Interviewer: What is the target, and where is its binding site?

Designer: It is a branched-chain amino acid aminotransferase from Planococcaceae, possibly just one domain of it. The site spans several strands and neighbouring loops. All structures and binding effects here are computed, not measured.

Interviewer: The target sequence is: MTTHFEVYSKETDELLHSFTQQDLSKAMSYFNDHLDHYLYVSKPEYQDFRIEGFVLETDDIFRFYNVLIGIYIPKSKMEIVKNEIDSIWNNPDFRYAFTYDANEGVAELNLPLNYLQGFDPTSSIETTIAFVESILKKFASSF

The starting binder, a nanobody numbered sequentially along its chain, is: QVQLQESGGGLVQPGGSLRLSCAASGTFFRIHSMGWYRQAPGKERELVASISPIGETIYAESVEGRFTISRDNVKNTLYLQMNSLKPEDTAMYYCRDYFHGSWGQGTQVTVSS

In silico complex, binder last:
Amino acid sequence: MTTHFEVYSKETDELLHSFTQQDLSKAMSYFNDHLDHYLYVSKPEYQDFRIEGFVLETDDIFRFYNVLIGIYIPKSKMEIVKNEIDSIWNNPDFRYAFTYDANEGVAELNLPLNYLQGFDPTSSIETTIAFVESILKKFASSF
Amino acid sequence: QVQLQESGGGLVQPGGSLRLSCAASGTFFRIHSMGWYRQAPGKERELVASISPIGETIYAESVEGRFTISRDNVKNTLYLQMNSLKPEDTAMYYCRDYFHGSWGQGTQVTVSS
């Protein structure tokens, strides 16, 4: 397994191209200019987080920067993830979406970054990936 | 690959109510922003309501106060509660998954005058 930064069409799930290092240095606003695309990020070390990878995209209707993650943990361990996210969650009216898919054995997390303490929406894609990875490391330390 | 299946349409008198459902199925990343659209004969498809995965909502002016969009993330099902129905609400109603850009086949709502 190698490191991948793959851009896909939302409509077709077709791989369009891979990001270069220059692409990763672009601001997160890149996703606002490409609402029909998502970035799939995967690295070999993500196995230690119990994930294969995660999706970055902009929700084209509600316009938050969104992370989609499938976490391969038992349902009983979802509370670890909830506790960590709740400690930095900044929306008093709504909660992030986090559900368990028993058929696939995966906890599905839909996480709007704009409601997380410490997220800077003006930062680069690379900096944002590092922010997501820091959160994943905190979950994984308690699995 | 998200599949969308609408249900709950029918014939109703003005002032009546209906509840539409849209079952979503797929293999991965199934919880996305979704919405209801409608298309009356001879008109373009128009937005009725949208809901984010966390429950934020947007409504068309023509339905606000009368229609309520909601979702059940465990069942991956989208709902539209339609109250105080008017003849102008007569249309084919479509469910949409905004991430995949997918549409259902639609369910007919007819409000008799």
């Amino acid at each position: 397994m190698t490191t991948h930064f793959e851009v896909y069409s939302k409509e077709t799930d077709e791989l369009l191209h891979s990001f270069t290092q220059q692409d990763l240095s672009k601001a997160m606003s890149y996703f606002n200019d490409h609402l029909d695309h998502y970035l799939y990020v995967s690295k070999p070390e993500y196995q230690d987080f119990r994930i294969e990878g995660f999706v970055l995209e902009t929700d084209d209707i509600f316009r938050f920067y969104n992370v989609l993650i499938g976490i391969y943990i038992p349902k009983s361990k979802m509370e670890i993830v909830k506790n960590e996210i709740d400690s930095i969650w900044n929306n008093p009216d709504f909660r992030y979406a986090f559900t368990y898919d028993a058929n696939e054995g995966v906890a599905e997390l839909n996480l709007p970054l704009n409601y997380l303490q410490g997220f800077d929406p003006t930062s680069s894609i690379e900096t944002t990936i590092a922010f997501v990875e820091s959160i994943l490391k905190k979950f994984a330390s308690s699995f | 690959q998200v599949q969308l299946q609408e249900s709950g349409g029918g014939l109703v008198q003005p002032g009546g109510s209906l509840r539409l459902s849209c079952a979503a199925s797929g293999t991965f990343f199934r919880i996305h922003s979704m919405g209801w659209y409608r298309q009356a004969p001879g008109k373009e498809r128009e937005l009725v309501a949208s809901i984010s995965p966390i429950g934020e909502t947007i409504y068309a002016e023509s339905v606000e106060g009368r229609f309520t969009i909601s979702r059940d993330n465990v069942k991956n099902t989208l709902y539209l509660q339609m109250n105080s129905l008017k003849p102008e609400d007569t249309a084919m109603y479509y469910c949409r998954d905004y991430f995949h850009g997918s549409w259902g086949q639609g369910t007919q709502v007819t409000v008799s005058s």

In its CDR2, Ile54 touches target Phe94, Arg95, Tyr96, Pro112 and Tyr115. Is I54G likely to strengthen binding?

Designer: Yes, likely, and this variant becomes the template, our best design so far. Gly54 gives up the side-chain contacts but forms a backbone-to-backbone hydrogen bond with target Arg95. Removing bulk may let the loops approach more closely.

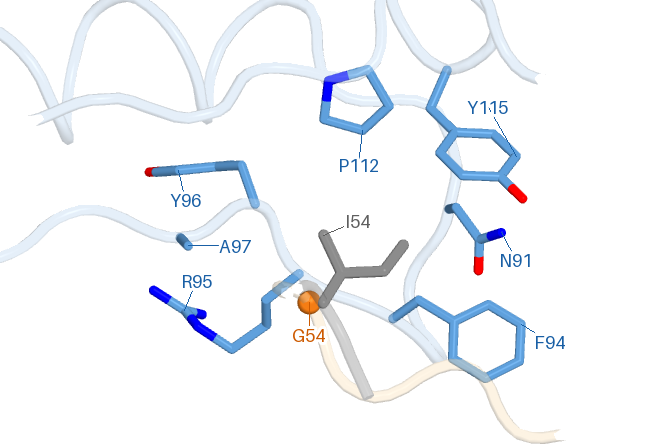
I54G near target Phe94, Arg95 and Tyr96, with the old side chain gray, the new one orange and target residues blue. Only one of the repeated predictions is pictured each time, with dashes for its possible hydrogen bonds; the text counts only contacts that most of the models share.

Interviewer: Binder Ser52 lies against target Phe62 and Phe64. Does S52V gain or lose affinity?

Designer: It loses a great deal of predicted affinity. No reliable complex emerges, perhaps because branched valine needs more room than serine.

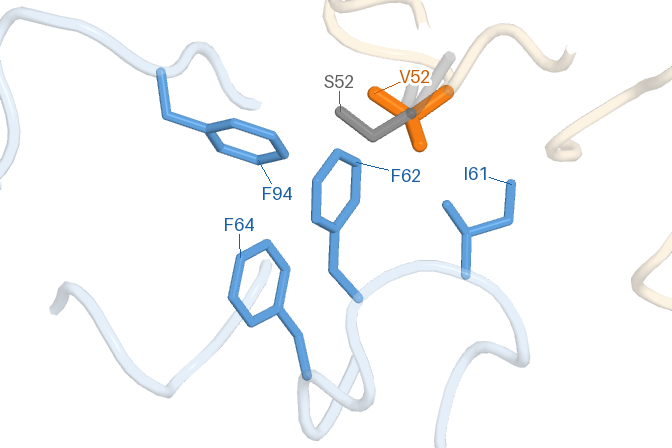
S52V near target Phe62 and Phe64.

Interviewer: Binder Arg30, in CDR1, forms salt bridges with target Asp101 and Glu108. Pro53 touches target Asn110, and CDR3's Phe99 meets target Lys10, Tyr38, Glu57 and Leu68. Summarise the consequence of R30H+P53K+F99S.

Designer: Greatly reduced predicted binding, with no dependable placement. Losing a positive charge and an aromatic ring could both matter, but the three effects cannot be separated.

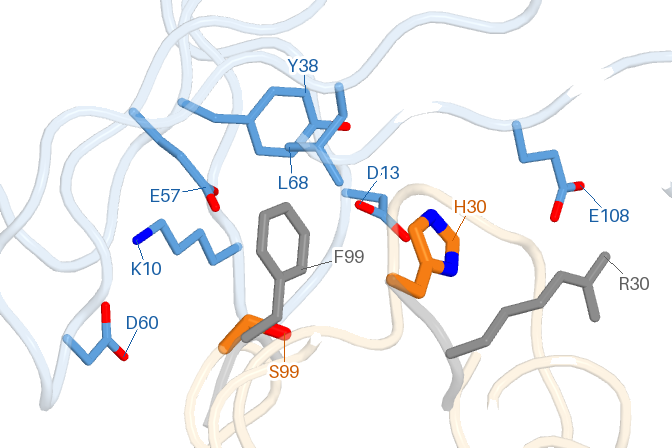
F99S and R30H near target Tyr38, Glu57, Leu68 and Glu108.

Interviewer: Binder Ile31 hydrogen-bonds through its backbone to target Asn110. Should I31D be avoided?

Designer: Not necessarily; it is predicted to be neutral, so the template stays. Asp31 keeps that bond, which needs no particular side chain, although binder Phe99 loses touch with target Leu68.

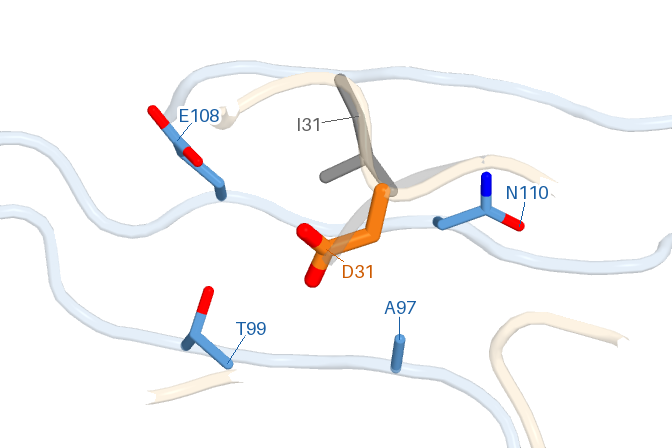
I31D near target Glu108 and Asn110.

Interviewer: The template's Phe99 sits among target Lys10, Tyr38, Glu57 and Leu68. How does F99Y stack up?

Designer: Behind the template in predicted binding. Tyrosine keeps those neighbours except Leu68. That contact also vanished harmlessly with I31D, so the cost may lie in accommodating the hydroxyl.

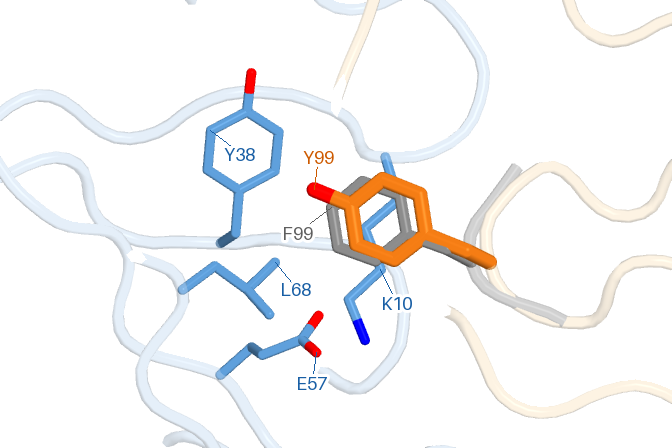
F99Y near target Lys10, Tyr38, Glu57 and Leu68.

Interviewer: Binder Gly54 has its backbone bond to target Arg95. After G54Y, does binding go down?

Designer: Yes, it is predicted to fall sharply. Tyr54 touches target Phe64, Phe94, Tyr96 and Pro112 and hydrogen-bonds to Asn66 and Asn110. However, the Arg95 bond goes, and binder Ser52 and Pro53 lose contacts, suggesting that the ring displaces CDR2.

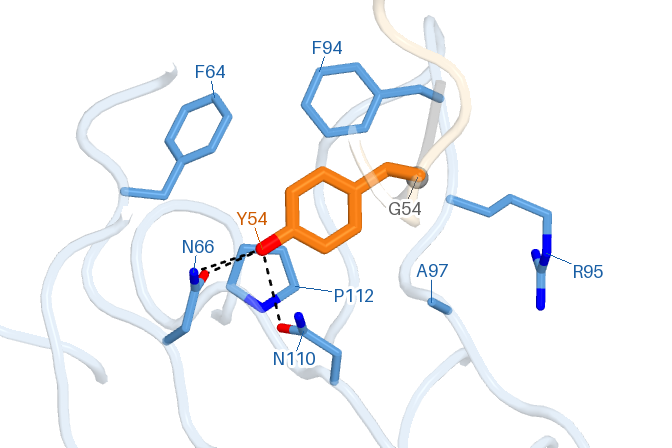
G54Y near target Phe64, Asn66, Phe94 and Asn110.

Interviewer: Besides Gly54's bond, binder His32 grazes target Leu68 and Asn110, and Tyr98 touches target Ile61. Is H32Y+G54I+Y98D likely to strengthen binding?

Designer: No, it probably weakens it greatly. Tyr32 rests against Leu68, Asp98 still reaches Ile61, and Ile54 recovers its original contacts in place of the backbone bond. Undoing I54G plausibly contributes, but the other mutations may too.

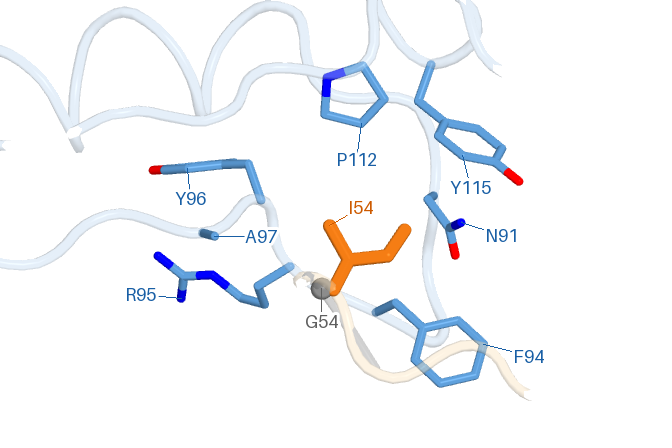
G54I near target Phe94, Arg95, Tyr96 and Tyr115.

Interviewer: Returning to binder Ile31 and its backbone bond with target Asn110, does I31V gain or lose affinity?

Designer: Neither; predicted affinity is conserved, and the template is unchanged. The bond survives again. Binder Arg30 loses its salt bridge to target Asp101, so that pairing appears dispensable here.

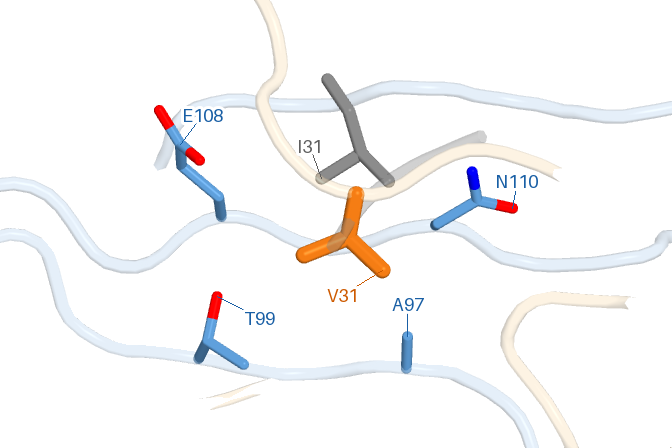
I31V near target Thr99, Glu108 and Asn110.

Interviewer: Binder Ser50, in CDR2, touches target Phe62. What is the consequence of S50K?

Designer: Much weaker predicted binding, and the nanobody finds no convincing position. A long, charged lysine probably fits poorly where a small residue meets an aromatic ring.

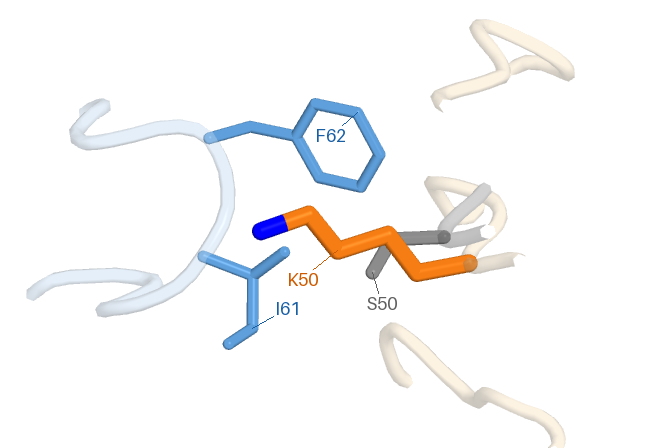
S50K near target Ile61 and Phe62.

Interviewer: Binder Glu56 touches target Phe62 and Phe94 and hydrogen-bonds to Tyr115. Ile31 bonds to target Asn110, and Tyr98 meets target Ile61. Should I31L+E56I+Y98E be avoided?

Designer: No, it boosts predicted binding and becomes the template. Leu31 keeps the backbone bond and adds contacts with target Leu68, Glu108, Leu109 and Asn110. Ile56 nestles among Phe62, Phe64 and Phe94, while Glu98 still touches Ile61. Better hydrophobic packing may outweigh the lost hydrogen bonds to Tyr115 and from binder Gly54 to Arg95, though no single mutation can take the credit.

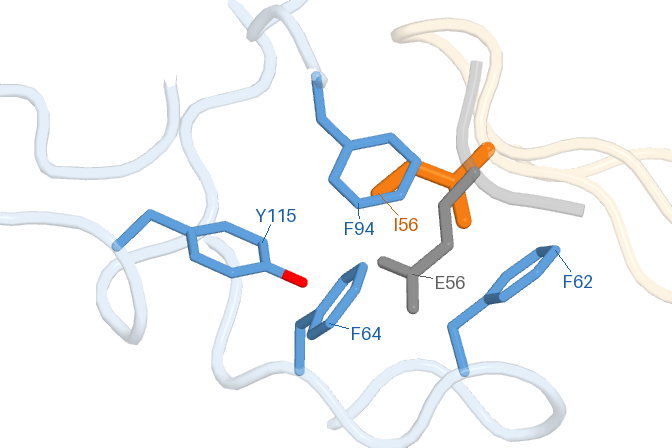
E56I near target Phe62, Phe64, Phe94 and Tyr115.

Interviewer: Binder Phe99 still contacts target Lys10, Tyr38, Glu57 and Leu68. How does F99I compare with this template?

Designer: Far behind in predicted binding, without a trustworthy complex. Isoleucine is hydrophobic too, so the flat ring's shape seems to matter.

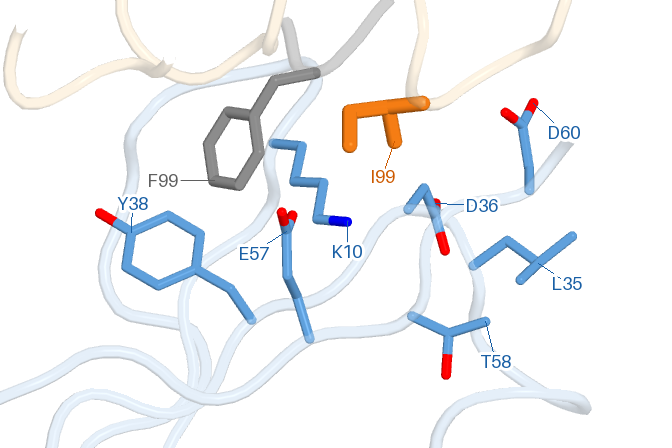
F99I near target Lys10, Tyr38 and Glu57.

Interviewer: Take that same Phe99 together with binder Ile56, which touches target Phe62, Phe64 and Phe94. Does binding fall after I56V+F99D?

Designer: Yes, steeply, in the prediction. Val56 no longer reaches Phe64, and Asp99 puts negative charge near target Glu57 and Asp59. Repulsion and loss of the ring are plausible causes, though the shorter valine may contribute.

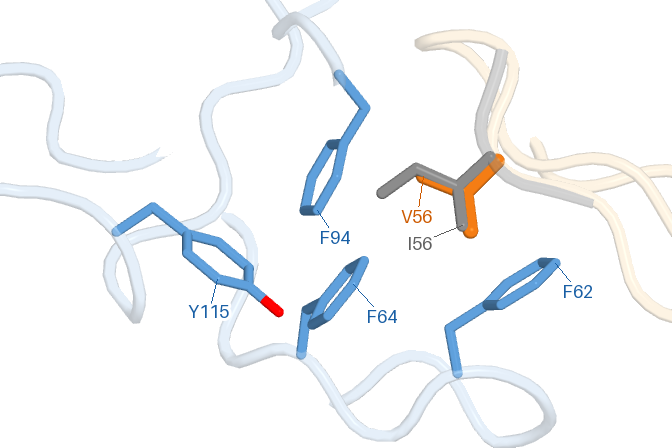
I56V near target Phe62, Phe64 and Phe94.

Interviewer: In CDR2, Ile51 only brushes target Phe62, and Pro53 touches target Asn110. Is I51G+P53A likely to strengthen binding?

Designer: Yes, likely, and both mutations enter the template. Gly51 remains marginal to Phe62, and Ala53 just skims target Ala97 and Asn110. Binder Arg30 and Ser50 each lose a contact, so the contacts don't explain the gain. The loop may simply settle more easily.

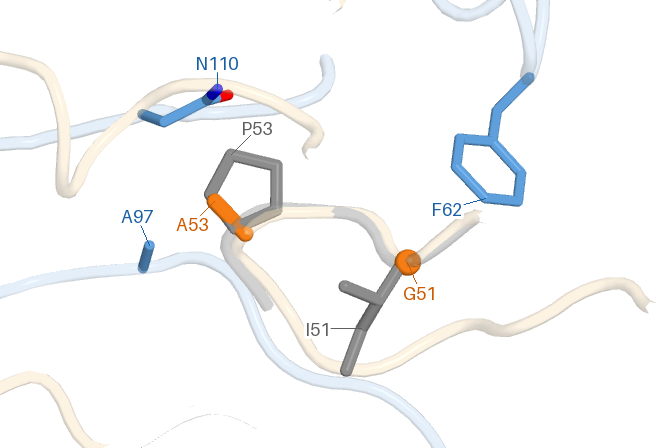
P53A and I51G near target Phe62, Ala97 and Asn110.

Interviewer: Binder Ser52 now touches target Phe62, beside Ala53's light contacts with Ala97 and Asn110. Does S52N+A53L gain or lose affinity?

Designer: It loses heavily in predicted affinity, with no credible binding arrangement. Both mutations add bulk, which suggests crowding, as with S52V.

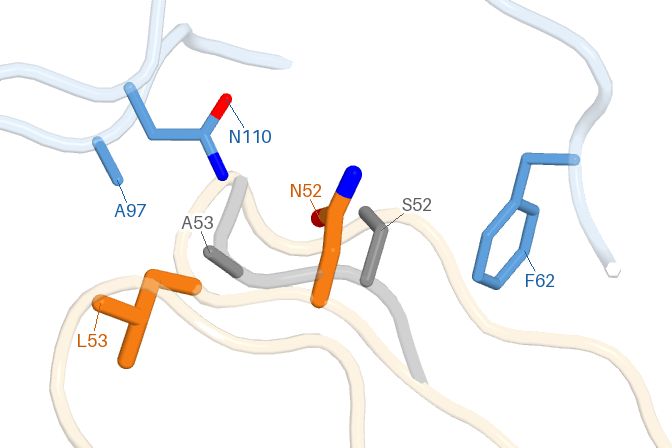
S52N and A53L near target Phe62, Ala97 and Asn110.

Interviewer: CDR1's Phe28 lies against target Gly70 and Glu108, and CDR3's His100 hydrogen-bonds to the backbone of target Lys10. Summarise the consequence of F28S+H100R.

Designer: Strongly reduced predicted binding. Arg100 forms a salt bridge and a hydrogen bond with target Glu11, but Ser28 makes no lasting contact. The new pairing may not repay the lost ring, although neither mutation is isolated.

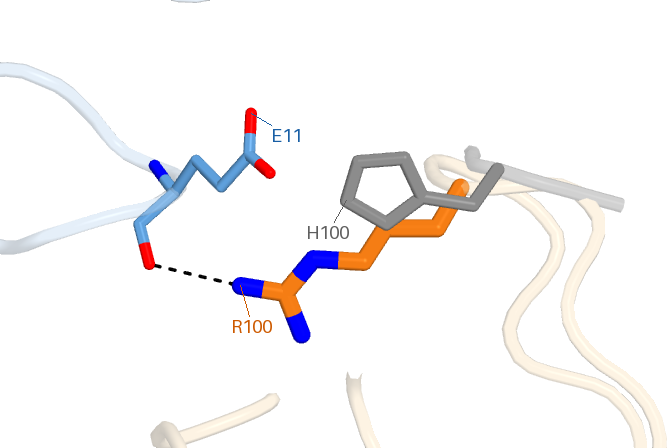
H100R near target Glu11, with the old binder laid onto the new pose.

Interviewer: Binder Ser33, in CDR1, hydrogen-bonds to target Asp59 and touches Phe62. Should S33N be avoided?

Designer: Yes, predicted binding drops. Asn33 keeps both interactions, and binder Ser50 and Ala53 even gain contacts, so the contacts leave this unexplained. The larger amide may fit less comfortably.

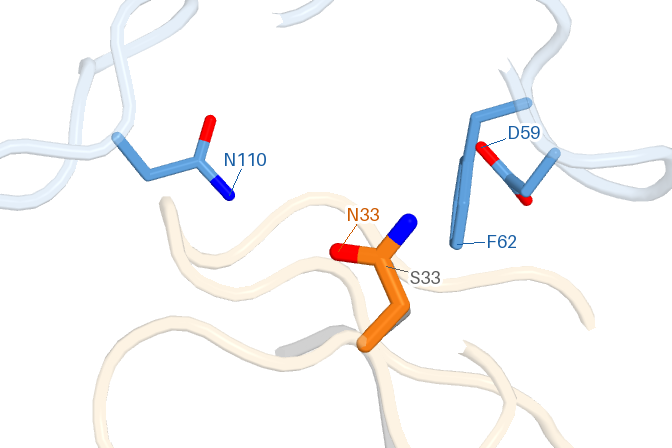
S33N near target Asp59 and Phe62.

Interviewer: Binder Leu31 touches target Leu68, Glu108, Leu109 and Asn110, while Gly54 now only grazes target Arg95, Tyr96 and Ala97. How does L31V+G54F stack up?

Designer: Behind the template in predicted binding. Val31 keeps the backbone bond and meets Ala97, but loses Leu68 and Leu109. Phe54 spreads across target Phe64, Phe94, Pro112 and their neighbours. Bulk at 54 again accompanies a decline, though shortening Leu31 could share the blame.

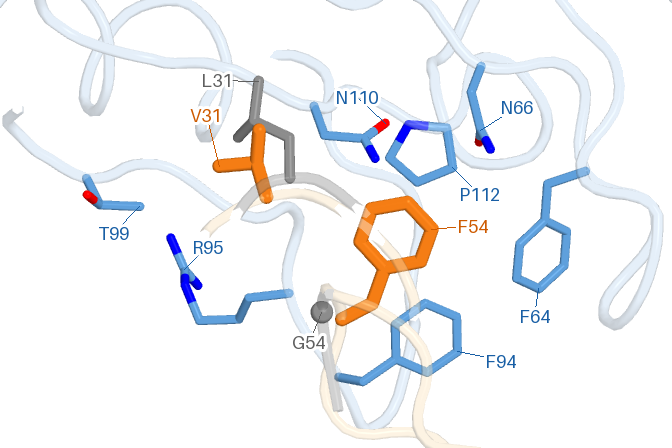
L31V and G54F near target Phe64, Phe94, Asn110 and Pro112.

Interviewer: Binder Glu98, in CDR3, touches target Ile61. Does binding go down after E98R?

Designer: Yes, it is predicted to plunge, leaving no well-defined complex. Target Asp59 and Asp60 are nearby, so simple charge matching would suggest otherwise. Arginine may be too long, or may disturb CDR3 near the binder's own Arg96.

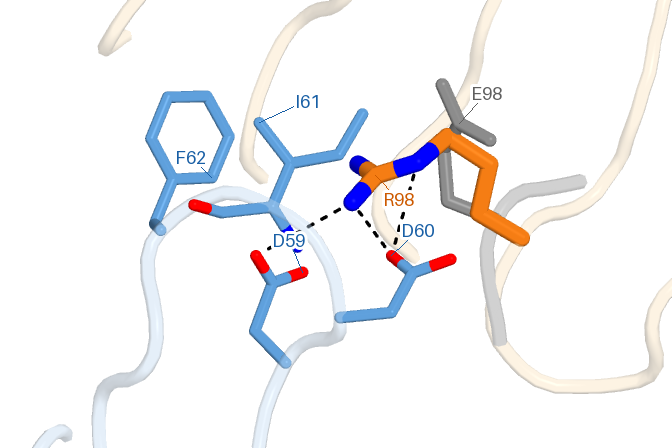
E98R near target Asp59, Asp60 and Ile61.

Interviewer: Which design is best overall?

Designer: The one carrying I31L+I51G+P53A+I54G+E56I+Y98E. Its predicted binding is far better than the starting design's, although the modelled interface is only moderately certain.

Its sequence is: QVQLQESGGGLVQPGGSLRLSCAASGTFFRLHSMGWYRQAPGKERELVASGSAGGITIYAESVEGRFTISRDNVKNTLYLQMNSLKPEDTAMYYCRDEFHGSWGQGTQVTVSS

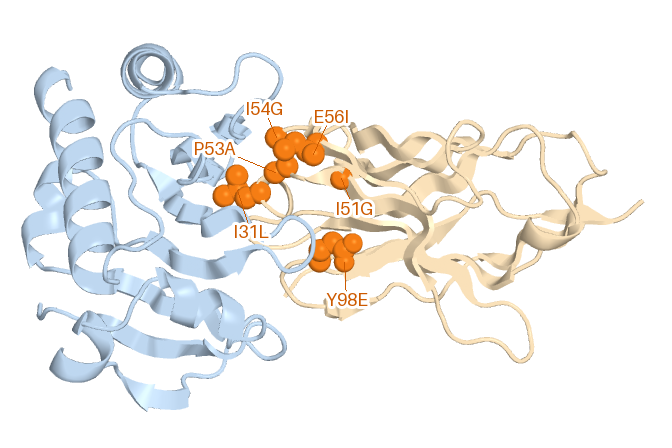
The whole final complex, with the target pale blue, the binder pale orange and side chains that differ from the start as orange spheres.

Interviewer: What does this target want from a binder?

Designer: The predictions favor phenylalanine at binder position 99, against target Lys10, Tyr38, Glu57 and Leu68, with even tyrosine falling short. They also favor a compact CDR2, with serines at 50 and 52, glycines at 51 and 54, and alanine at 53. Beside it, hydrophobic Ile56 and Ile58 cover the patch formed by target Ile61, Phe62, Phe64 and Phe94.

In CDR1, position 31 bonds to target Asn110 through its backbone and tolerates several side chains, with leucine adding packing. Ser33 suits target Asp59. The best design also keeps Phe28 against target Gly70 and Glu108, and salt bridges from Arg30 to target Asp101 and Glu108 and from Arg96 to target Asp60, though their individual value is untested.

The predictions argue against replacing Phe99, enlarging the small residues at 33, 50, 52 and 54, or putting arginine at 98. Extra contacts alone do not reliably improve predicted binding at this site.